Student: The most distinctive residue of this site looks like a tyrosine on one of the target's helices. The target is an Rrf2 family transcriptional regulator from a Phycisphaerae bacterium, and the binder is a nanobody, numbered sequentially along its chain.

Target: MEIIRRHSDYGIRALAYLATSGKAMAPCGEIARACGISKGFAYKILQRLASAGLVTSRSGRVGGFRLCKSLDAITLYDVVSLMQGPVEVSKCVVDPRACKRGQVCGLSPKWRKLQDNIVGFLKSTSLQSLLSPPKSVAGRTSRSNRKKTSRQGKRR

Starting nanobody: QVQLVESGGGLVQPGGSLRLSCAASGFTFRPHYVNWYRQVPGQGLEWVTSISSDGYTSYADSVKGRFTVSRDNPKSTVSLQMNSLKPEDTGVYYCMATSFGEGLSTHWGQGTQVTVSS

Predicted complex (target, then binder):
């Protein structure tokens, strides 16, 4: 049973690559090579990300893809739901007709709670957390105030 | 044990040079892309440069022509040569190694202080 499928996994990796490279635009082939996937598969992923406004595409020789949003503003749920649809832990939870005895079912409420917990975790987890420095480095985190003096920003 | 360790920071006068090193141990280095960031006083982390697993480089506009990044895969190291240093280059420099294809793997160094002051 795989809750996170291949399209979601590589969607997350592609966004992580774009966030770390510092380039204005990255060609599809470059992203594919970094992620170790075919150019065709990378292109399908990037097109889906673009359709949801997570990346911008530009055609032509100097074209490619770049982030539209900070990774702080993108959750794991945003990518997972885009790539594979709603998270489902049991057919009885997502389709009442899948369980003929499910009018009064002791398991269905338990599976719903599990599903809600999984979705809650995904919605609360930003992609930025995948790239953030460890907390031991965070002795230099910036404050929430915007001062021109020598403090780092706060870590999430 | 997995480690990524920066070295080579210090105090230098404007116009001077420093060479930073980033040494990896305890993980497979070759597939990792390496980025240098700096924490400039009063600001968050700023991207400085990157070098791909295959050696392709890119630079922030503020350091182009002055900084050169290189890697030595057999020694599992990345070097950042910083020339014509300016006071605005002052900060803590961090290397970060990220692999995307053999799993999403991210490693950060502890940072090394660079101070450019007359």
């Amino acid at each position: 049973m795989e809750i996170i499928r291949r399209h979601s996994d590589y969607g997350i990796r592609a966004l992580a690559y774009l966030a770390t490279s510092g380039k204005a635009m990255a060609p599809c082939g470059e992203i594919a090579r970094a992620c170790g996937i075919s150019k065709g598969f990378a292109y399908k992923i990037l097109q889906r990300l673009a359709s949801a406004g997570l990346v911008t595409s530009r055609s032509g020789r100097v074209g490619g893809f770049r982030l539209c949003k900070s990774l702080d503003a993108i959750t794991l749920y945003d990518v997972v739901s885009l790539m594979q649809g709603p998270v489902e832990v049991s057919k009885c939870v997502v389709d009442p007709r899948a369980c003929k005895r499910g009018q009064v079912c002791g398991l269905s409420p338990k599976w719903r709670k599990l599903q809600d917990n999984i979705v809650g975790f995904l919605k609360s987890t930003s992609l930025q957390s995948l790239l953030s420095p460890p907390k031991s480095v965070a002795g230099r985190t910036s404050r929430s105030n915007r001062k021109k003096t020598s403090r780092q920003g706060k870590r999430r | 044990q997995v480690q990524l360790v920066e070295s080579g920071g210090g105090l230098v006068q404007p116009g001077g040079s420093l060479r930073l090193s980033c040494a990896a141990s305890g993980f497979t280095f070759r597939p990792h892309y390496v980025n240098w960031y700096r924490q400039v006083p009063g600001q968050g982390l700023e991207w400085v440069t990157s070098i791909s697993s295959d050696g392709y480089t890119s630079y922030a506009d503020s350091v182009k022509g002055r900084f050169t990044v290189s890697r030595d895969n057999p020694k599992s190291t990345v070097s950042l040569q910083m020339n014509s240093l300016k006071p605005e280059d002052t900060g803590v420099y961090y290397c970060m190694a990220t692999s995307f294809g053999e799993g999403l793997s991210t490693h950060w160094g502890q940072g090394t202080q660079v101070t450019v002051s007359s």

Tutor: That is the target's Tyr17, which lies against the binder's Tyr33 in CDR1 and Phe100 in CDR3. Nearby, binder Asn35 hydrogen-bonds to the backbone of target Thr20. All structures and outcomes here are computed from modelled interfaces, not measured.

Student: Would p.Gly101Phe in CDR3 help or hurt the interaction?

Tutor: Hurt, by prediction. Gly101 makes backbone hydrogen bonds with the target's Arg13 and Ala34. Phenylalanine keeps the first and touches target Gly36, but loses the second. The binder shifts and Asn35 lets go of Thr20, so the ring probably fits this turn poorly.

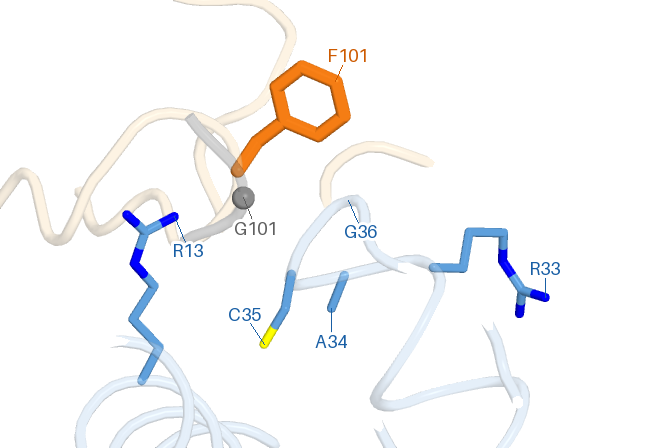
p.Gly101Phe near target Arg13, Ala34 and Gly36, with the old side chain gray, the new one orange and target residues blue. Throughout, dashed lines are the polar contacts of just the one model drawn; the discussion ignores those that don't recur across predictions.

Student: Does p.Phe100Leu + p.Gly101Ala + p.Leu104Gly do anything to binding?

Tutor: Yes, predicted binding weakens greatly, and no reliable pose emerges. In the starting design, Phe100 nestles among the target's Ala16, Tyr17, Ala34 and Cys35, while Leu104 covers Ala16 and Leu130. Shrinking both plausibly removes much of CDR3's hydrophobic grip, though the three mutations can't be separated.

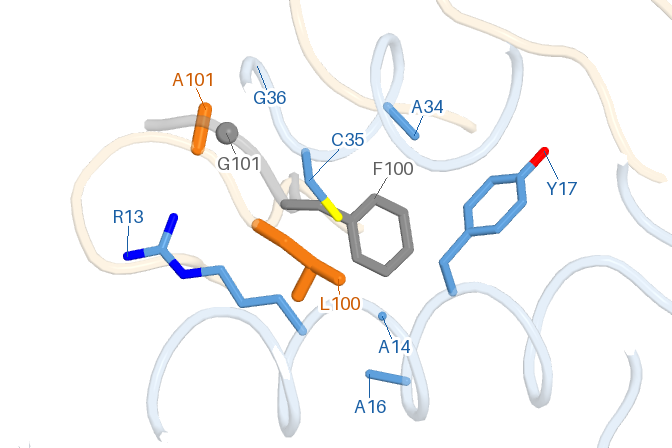
p.Phe100Leu and p.Gly101Ala laid onto the earlier pose, near target Arg13, Tyr17 and Ala34.

Student: I'm deciding whether to order p.Asp54Trp + p.Gly101Ile + p.Thr106Leu. Is it better or worse than the running best?

Tutor: Worse; modelled binding drops. Trp54 in CDR2 gains contact with target Arg33, and Leu106 in CDR3 with Leu131. But Ile101 lacks glycine's bond to Ala34, and the shifted binder again loses the Asn35 bond. The new contacts apparently don't compensate.

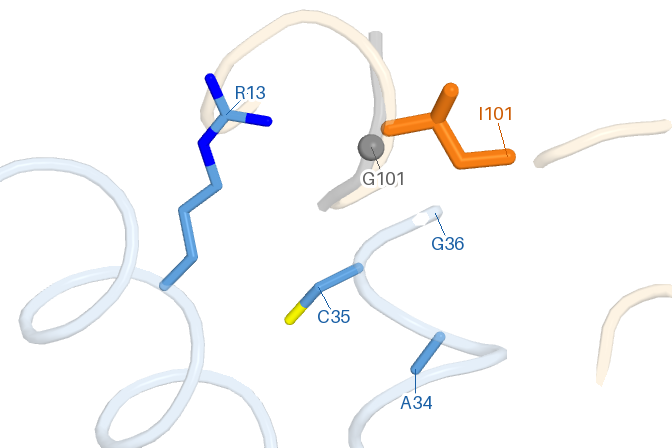
p.Gly101Ile beside target Arg13, Ala34 and Gly36.

Student: Would p.Tyr33Leu + p.Ser58Gln help or hurt?

Tutor: Neither, really, in the prediction. Position 33 trades the target's Tyr17 and Ala34 for Thr20 and Ser21. In CDR2, Gln58 keeps serine's contact with target Lys23 and adds Gly22. Gains and losses may cancel, and the starting design remains the running best.

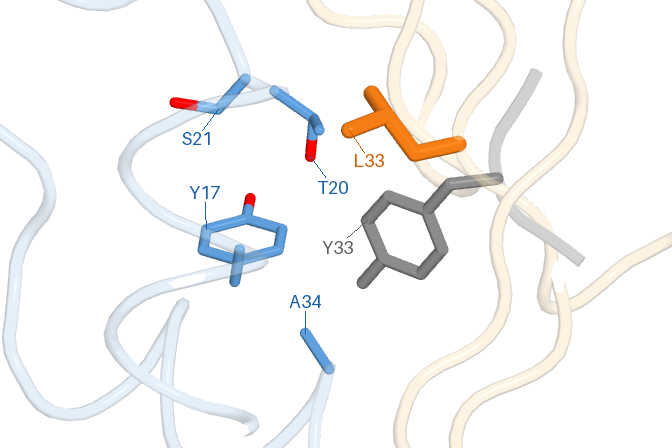
p.Tyr33Leu among target Tyr17, Thr20, Ser21 and Ala34.

Student: Does p.Ser58Val + p.Phe100Tyr change binding at all?

Tutor: Yes, it is predicted to strengthen it, and both mutations carry forward. Tyr100 keeps phenylalanine's packing and backbone bond to Arg13, and adds a hydrogen bond to target Thr20, as its hydroxyl allows. Val58 rests on target Gly22, while binder Tyr56 takes over Lys23. The extra bond is an appealing explanation, but valine may contribute too.

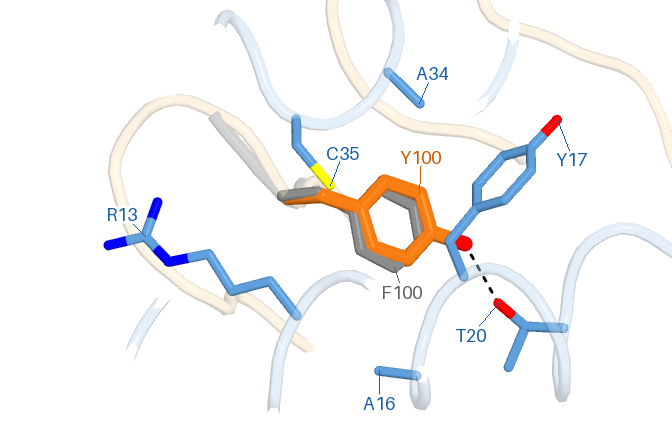
p.Phe100Tyr among target Ala16, Tyr17, Thr20, Ala34 and Cys35.

Student: If I order p.Tyr33Ser + p.Leu104Phe, should I expect better or worse binding than the running best?

Tutor: Far worse, as modelled. Ser33 loses Tyr17 and finds no steady partner. Phe104 keeps leucine's contacts and adds target Arg13, but the binder moves and the Asn35 bond breaks. Either the missing ring at 33 or the added bulk at 104 could be responsible.

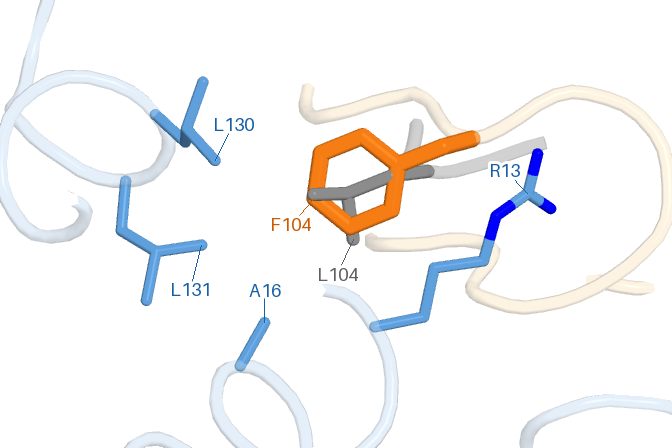
p.Leu104Phe near target Arg13, Ala16 and Leu130.

Student: Would p.Tyr33Asn + p.Tyr100Leu + p.Gly103Thr help or hurt?

Tutor: Hurt badly, the prediction says, with no dependable placement of the binder. Gly103 in CDR3 only grazes target Arg13, whereas both tyrosines lie against Tyr17. Removing those two rings together is the likelier cause.

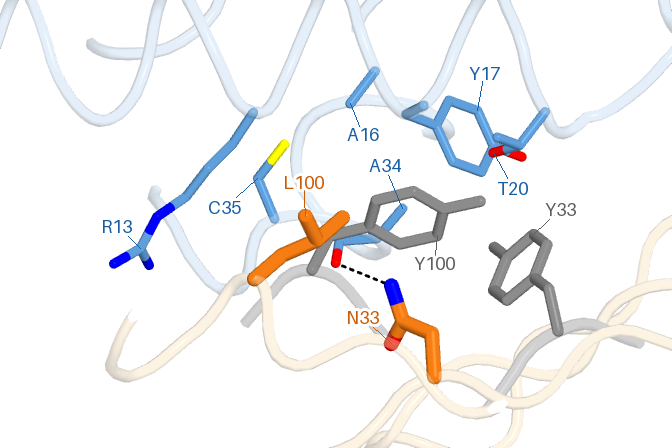
p.Tyr100Leu and p.Tyr33Asn around target Tyr17, Thr20 and Ala34.

Student: Does p.Leu104Trp + p.Thr106Ile have any effect?

Tutor: Yes, computed binding weakens sharply. Trp104 adds the target's Ile12 and Arg13 to leucine's contacts, and Ile106 settles on Leu131. However, Tyr100 loses Ala34 and Cys35, and Asn35 loses its bond. A large ring at 104 may gain contacts at its neighbours' expense.

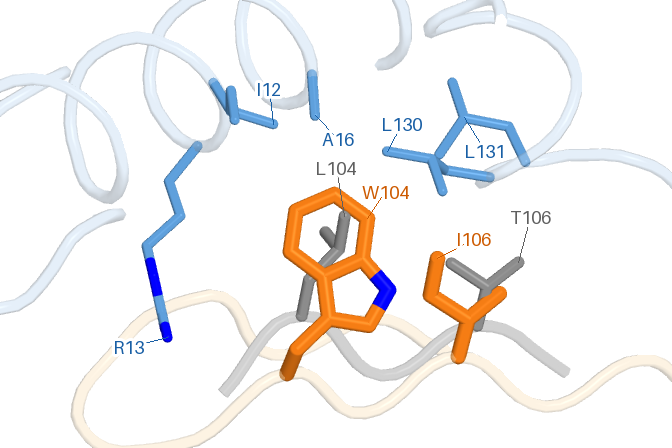
p.Leu104Trp and p.Thr106Ile near target Ile12, Arg13, Leu130 and Leu131.

Student: I'm considering p.Tyr100Arg + p.Gly101Phe. Is it better or worse than the running best?

Tutor: Much worse in the prediction, which gives no trustworthy pose. A flexible, charged arginine seems ill suited to the largely nonpolar spot that Tyr100 fills, and Phe101 has already been unfavorable alone.

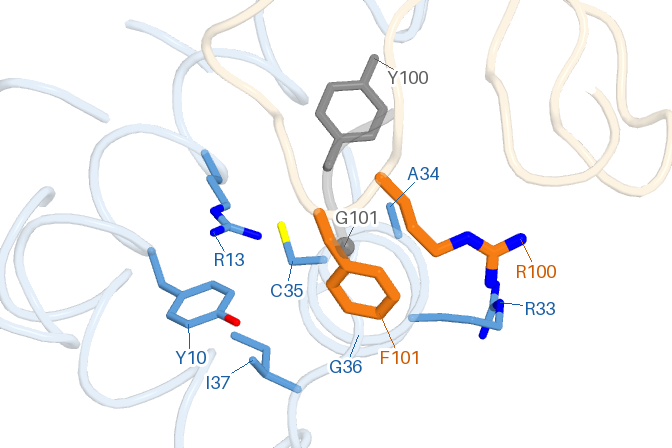
p.Tyr100Arg and p.Gly101Phe laid onto the earlier pose, near target Arg13, Ala34 and Cys35.

Student: Would p.Tyr100His + p.Glu102Asp help or hurt?

Tutor: It is expected to hurt greatly, and the binder's placement is again uncertain. Glu102 in CDR3 only brushes target Arg13, so suspicion falls on position 100. Histidine is aromatic, but perhaps too small and polar to replace tyrosine here.

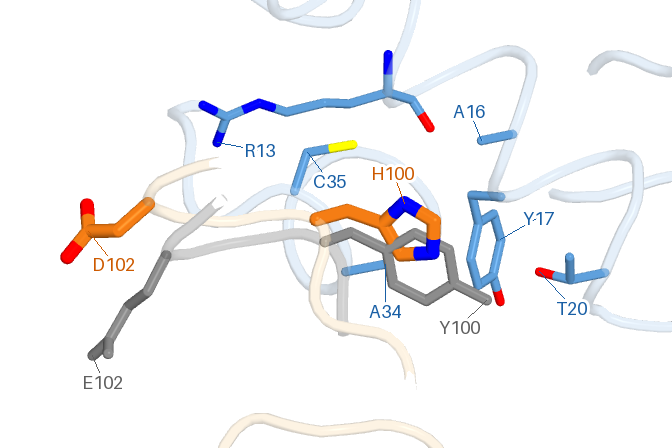
p.Tyr100His and p.Glu102Asp with target Arg13, Tyr17 and Thr20.

Student: Does p.Tyr100Phe + p.Gly101Arg + p.Glu102Asp do anything to binding?

Tutor: Yes, it weakens predicted binding. Phe100 keeps the packing but loses the bond to Thr20, as does Asn35. Arg101 bonds to the backbone of target Arg33 and touches Gly36, while Asp102 stays peripheral. The two lost bonds may outweigh arginine's gain. A pose survives with Asp102, which strengthens the suspicion of histidine in the previous round.

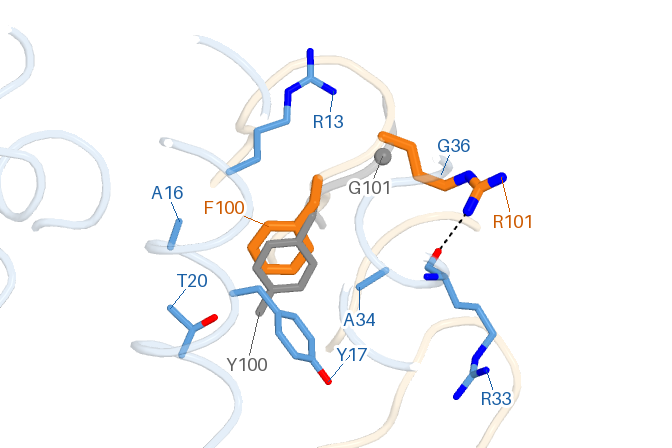
p.Tyr100Phe and p.Gly101Arg near target Tyr17, Thr20, Arg33 and Gly36.

Student: Before I order p.Tyr33Trp + p.Ser50Tyr + p.Gly103Phe, how does it compare with the running best?

Tutor: Modelled binding is far worse, without a credible pose. Ser50 in CDR2 sits at the edge of the target's Thr20, Ser21 and Gly22, where a ring may not fit. With three side chains enlarged, crowding is plausible, but I can't locate it.

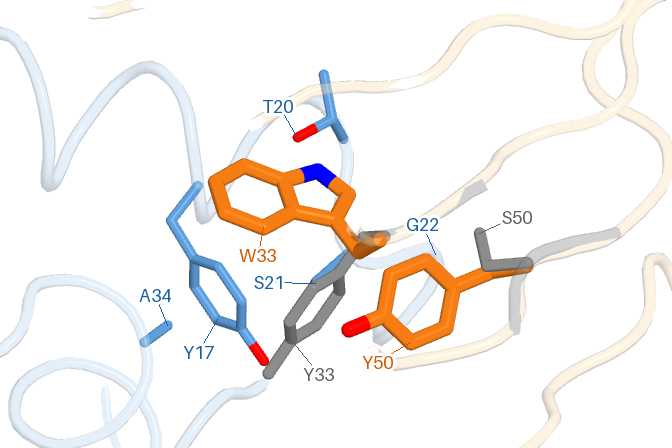
p.Ser50Tyr and p.Tyr33Trp laid onto the earlier pose, near target Tyr17, Thr20, Ser21 and Gly22.

Student: Would p.Thr106Val help or hurt?

Tutor: Help, by prediction, and it joins the running best. Threonine only skims the target's Leu130 and Leu131, whereas valine packs against Leu131. Replacing a hydroxyl with a methyl keeps the shape and presumably suits this greasy surface. Leucine and isoleucine make the same contact, but their companion mutations obscure its value.

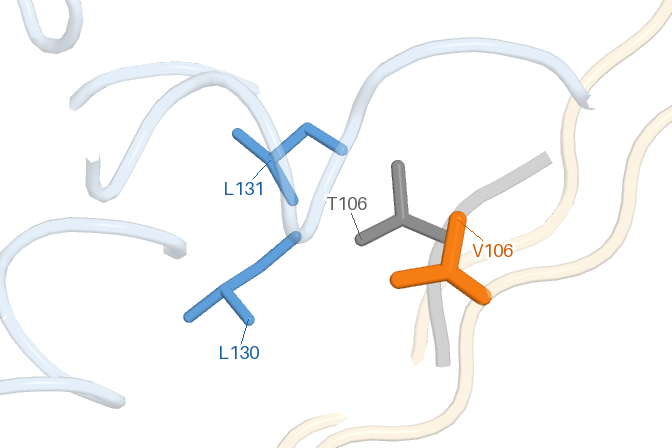
p.Thr106Val beside target Leu130 and Leu131.

Student: Does p.Thr98Ile + p.Gly101Arg + p.Ser105Tyr, all in CDR3, affect binding?

Tutor: Yes, computed binding strengthens, and all three carry forward. Ile98 turns a glancing touch on target Thr20 into packing, while binder Met96 loses that contact. Arg101 gives up glycine's backbone bonds, but bonds to Arg33's backbone and lies on Gly36. Tyr105, like serine, has no steady partner. No mutation earns the credit alone, but position 101 evidently can accept a long side chain, perhaps because arginine is flexible and can make a replacement bond.

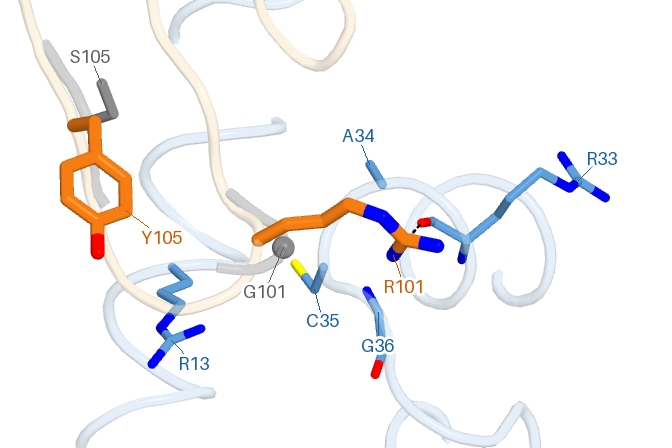
p.Gly101Arg and p.Ser105Tyr, with target Arg13, Arg33 and Gly36.

Student: Would an order of p.Tyr33His + p.Ile98Gly + p.Glu102Gln get me better or worse binding than the running best?

Tutor: Far worse, as predicted. In the running best, Tyr33 hydrogen-bonds to Tyr17 and packs against it and Ser21; histidine retains only the Tyr17 packing. Gly98 loses Thr20, and Gln102 remains peripheral. Met96 regains Thr20 and Arg101 gains a backbone bond to Arg13, but these apparently can't cover the losses.

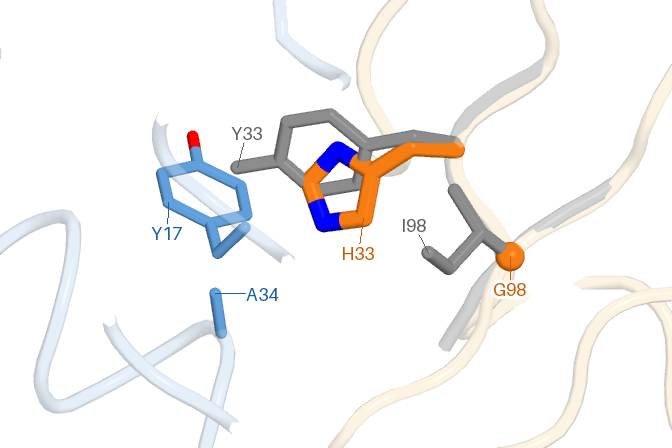
p.Tyr33His and p.Ile98Gly near target Tyr17 and Ala34, with the old binder laid onto the new pose.

Student: Would p.Ser50Glu + p.Gly103Arg help or hurt?

Tutor: Hurt, in the model. Both positions have only marginal contact before and after, so their own contacts explain little. The binder shifts, and both Asn35 and Ile98 lose target Thr20, suggesting an indirect cost of the longer, charged side chains.

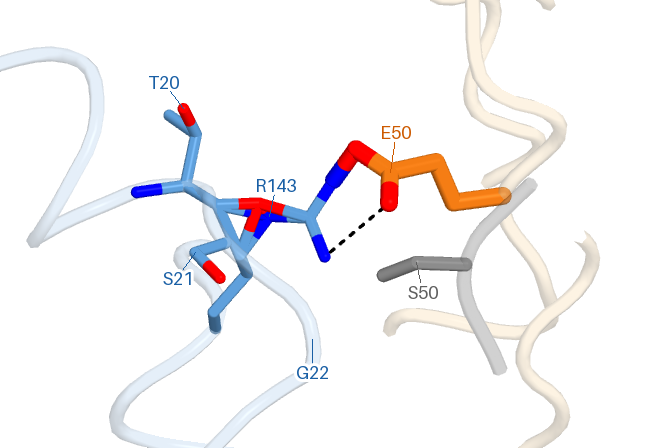
p.Ser50Glu near target Thr20, Ser21 and Gly22.

Student: Which design is best overall?

Tutor: The one carrying p.Ser58Val + p.Thr98Ile + p.Phe100Tyr + p.Gly101Arg + p.Ser105Tyr + p.Thr106Val. It has a confidently modelled interface and is predicted to bind far better than the start.

Final nanobody: QVQLVESGGGLVQPGGSLRLSCAASGFTFRPHYVNWYRQVPGQGLEWVTSISSDGYTVYADSVKGRFTVSRDNPKSTVSLQMNSLKPEDTGVYYCMAISYREGLYVHWGQGTQVTVSS

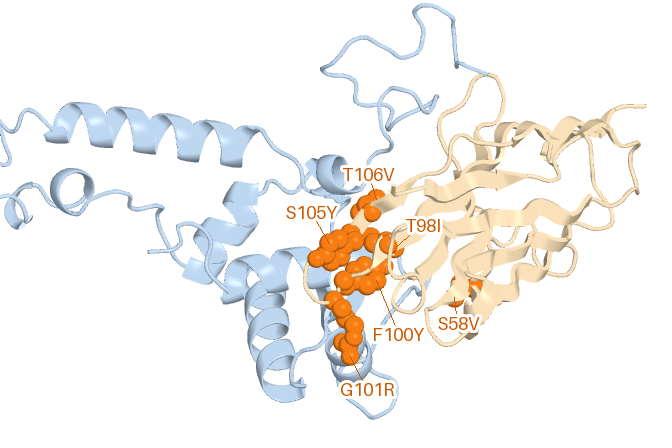
The whole final complex, with the target pale blue, the binder pale orange and side chains that differ from the start as orange spheres.

Student: So what does this target want from a binder?

Tutor: The predictions favor a six-membered aromatic ring at binder position 100, preferably tyrosine, to pack among the target's Ala16, Tyr17, Ala34 and Cys35 and bond to Thr20. Binder Tyr33 also holds Tyr17, although leucine there is tolerated alongside Gln58. Asn35's bond to the Thr20 backbone is worth protecting, since every variant seen to lose it fares worse.

Around that core, they favor aliphatic side chains: binder Leu104 on target Ala16 and Leu130, Val106 on Leu131 and, less certainly, Ile98 on Thr20 and Val58 on Gly22. Framework Trp108 holds the target's Leu131 through Pro134, and glycine or arginine can serve at binder position 101.

They disfavor phenylalanine at 101. Judging from combined mutations, they also argue against leucine, histidine or arginine at 100, small polar residues at 33, rings at 104, and larger side chains at 50 and 103, especially where added bulk disturbs the hold on target Thr20.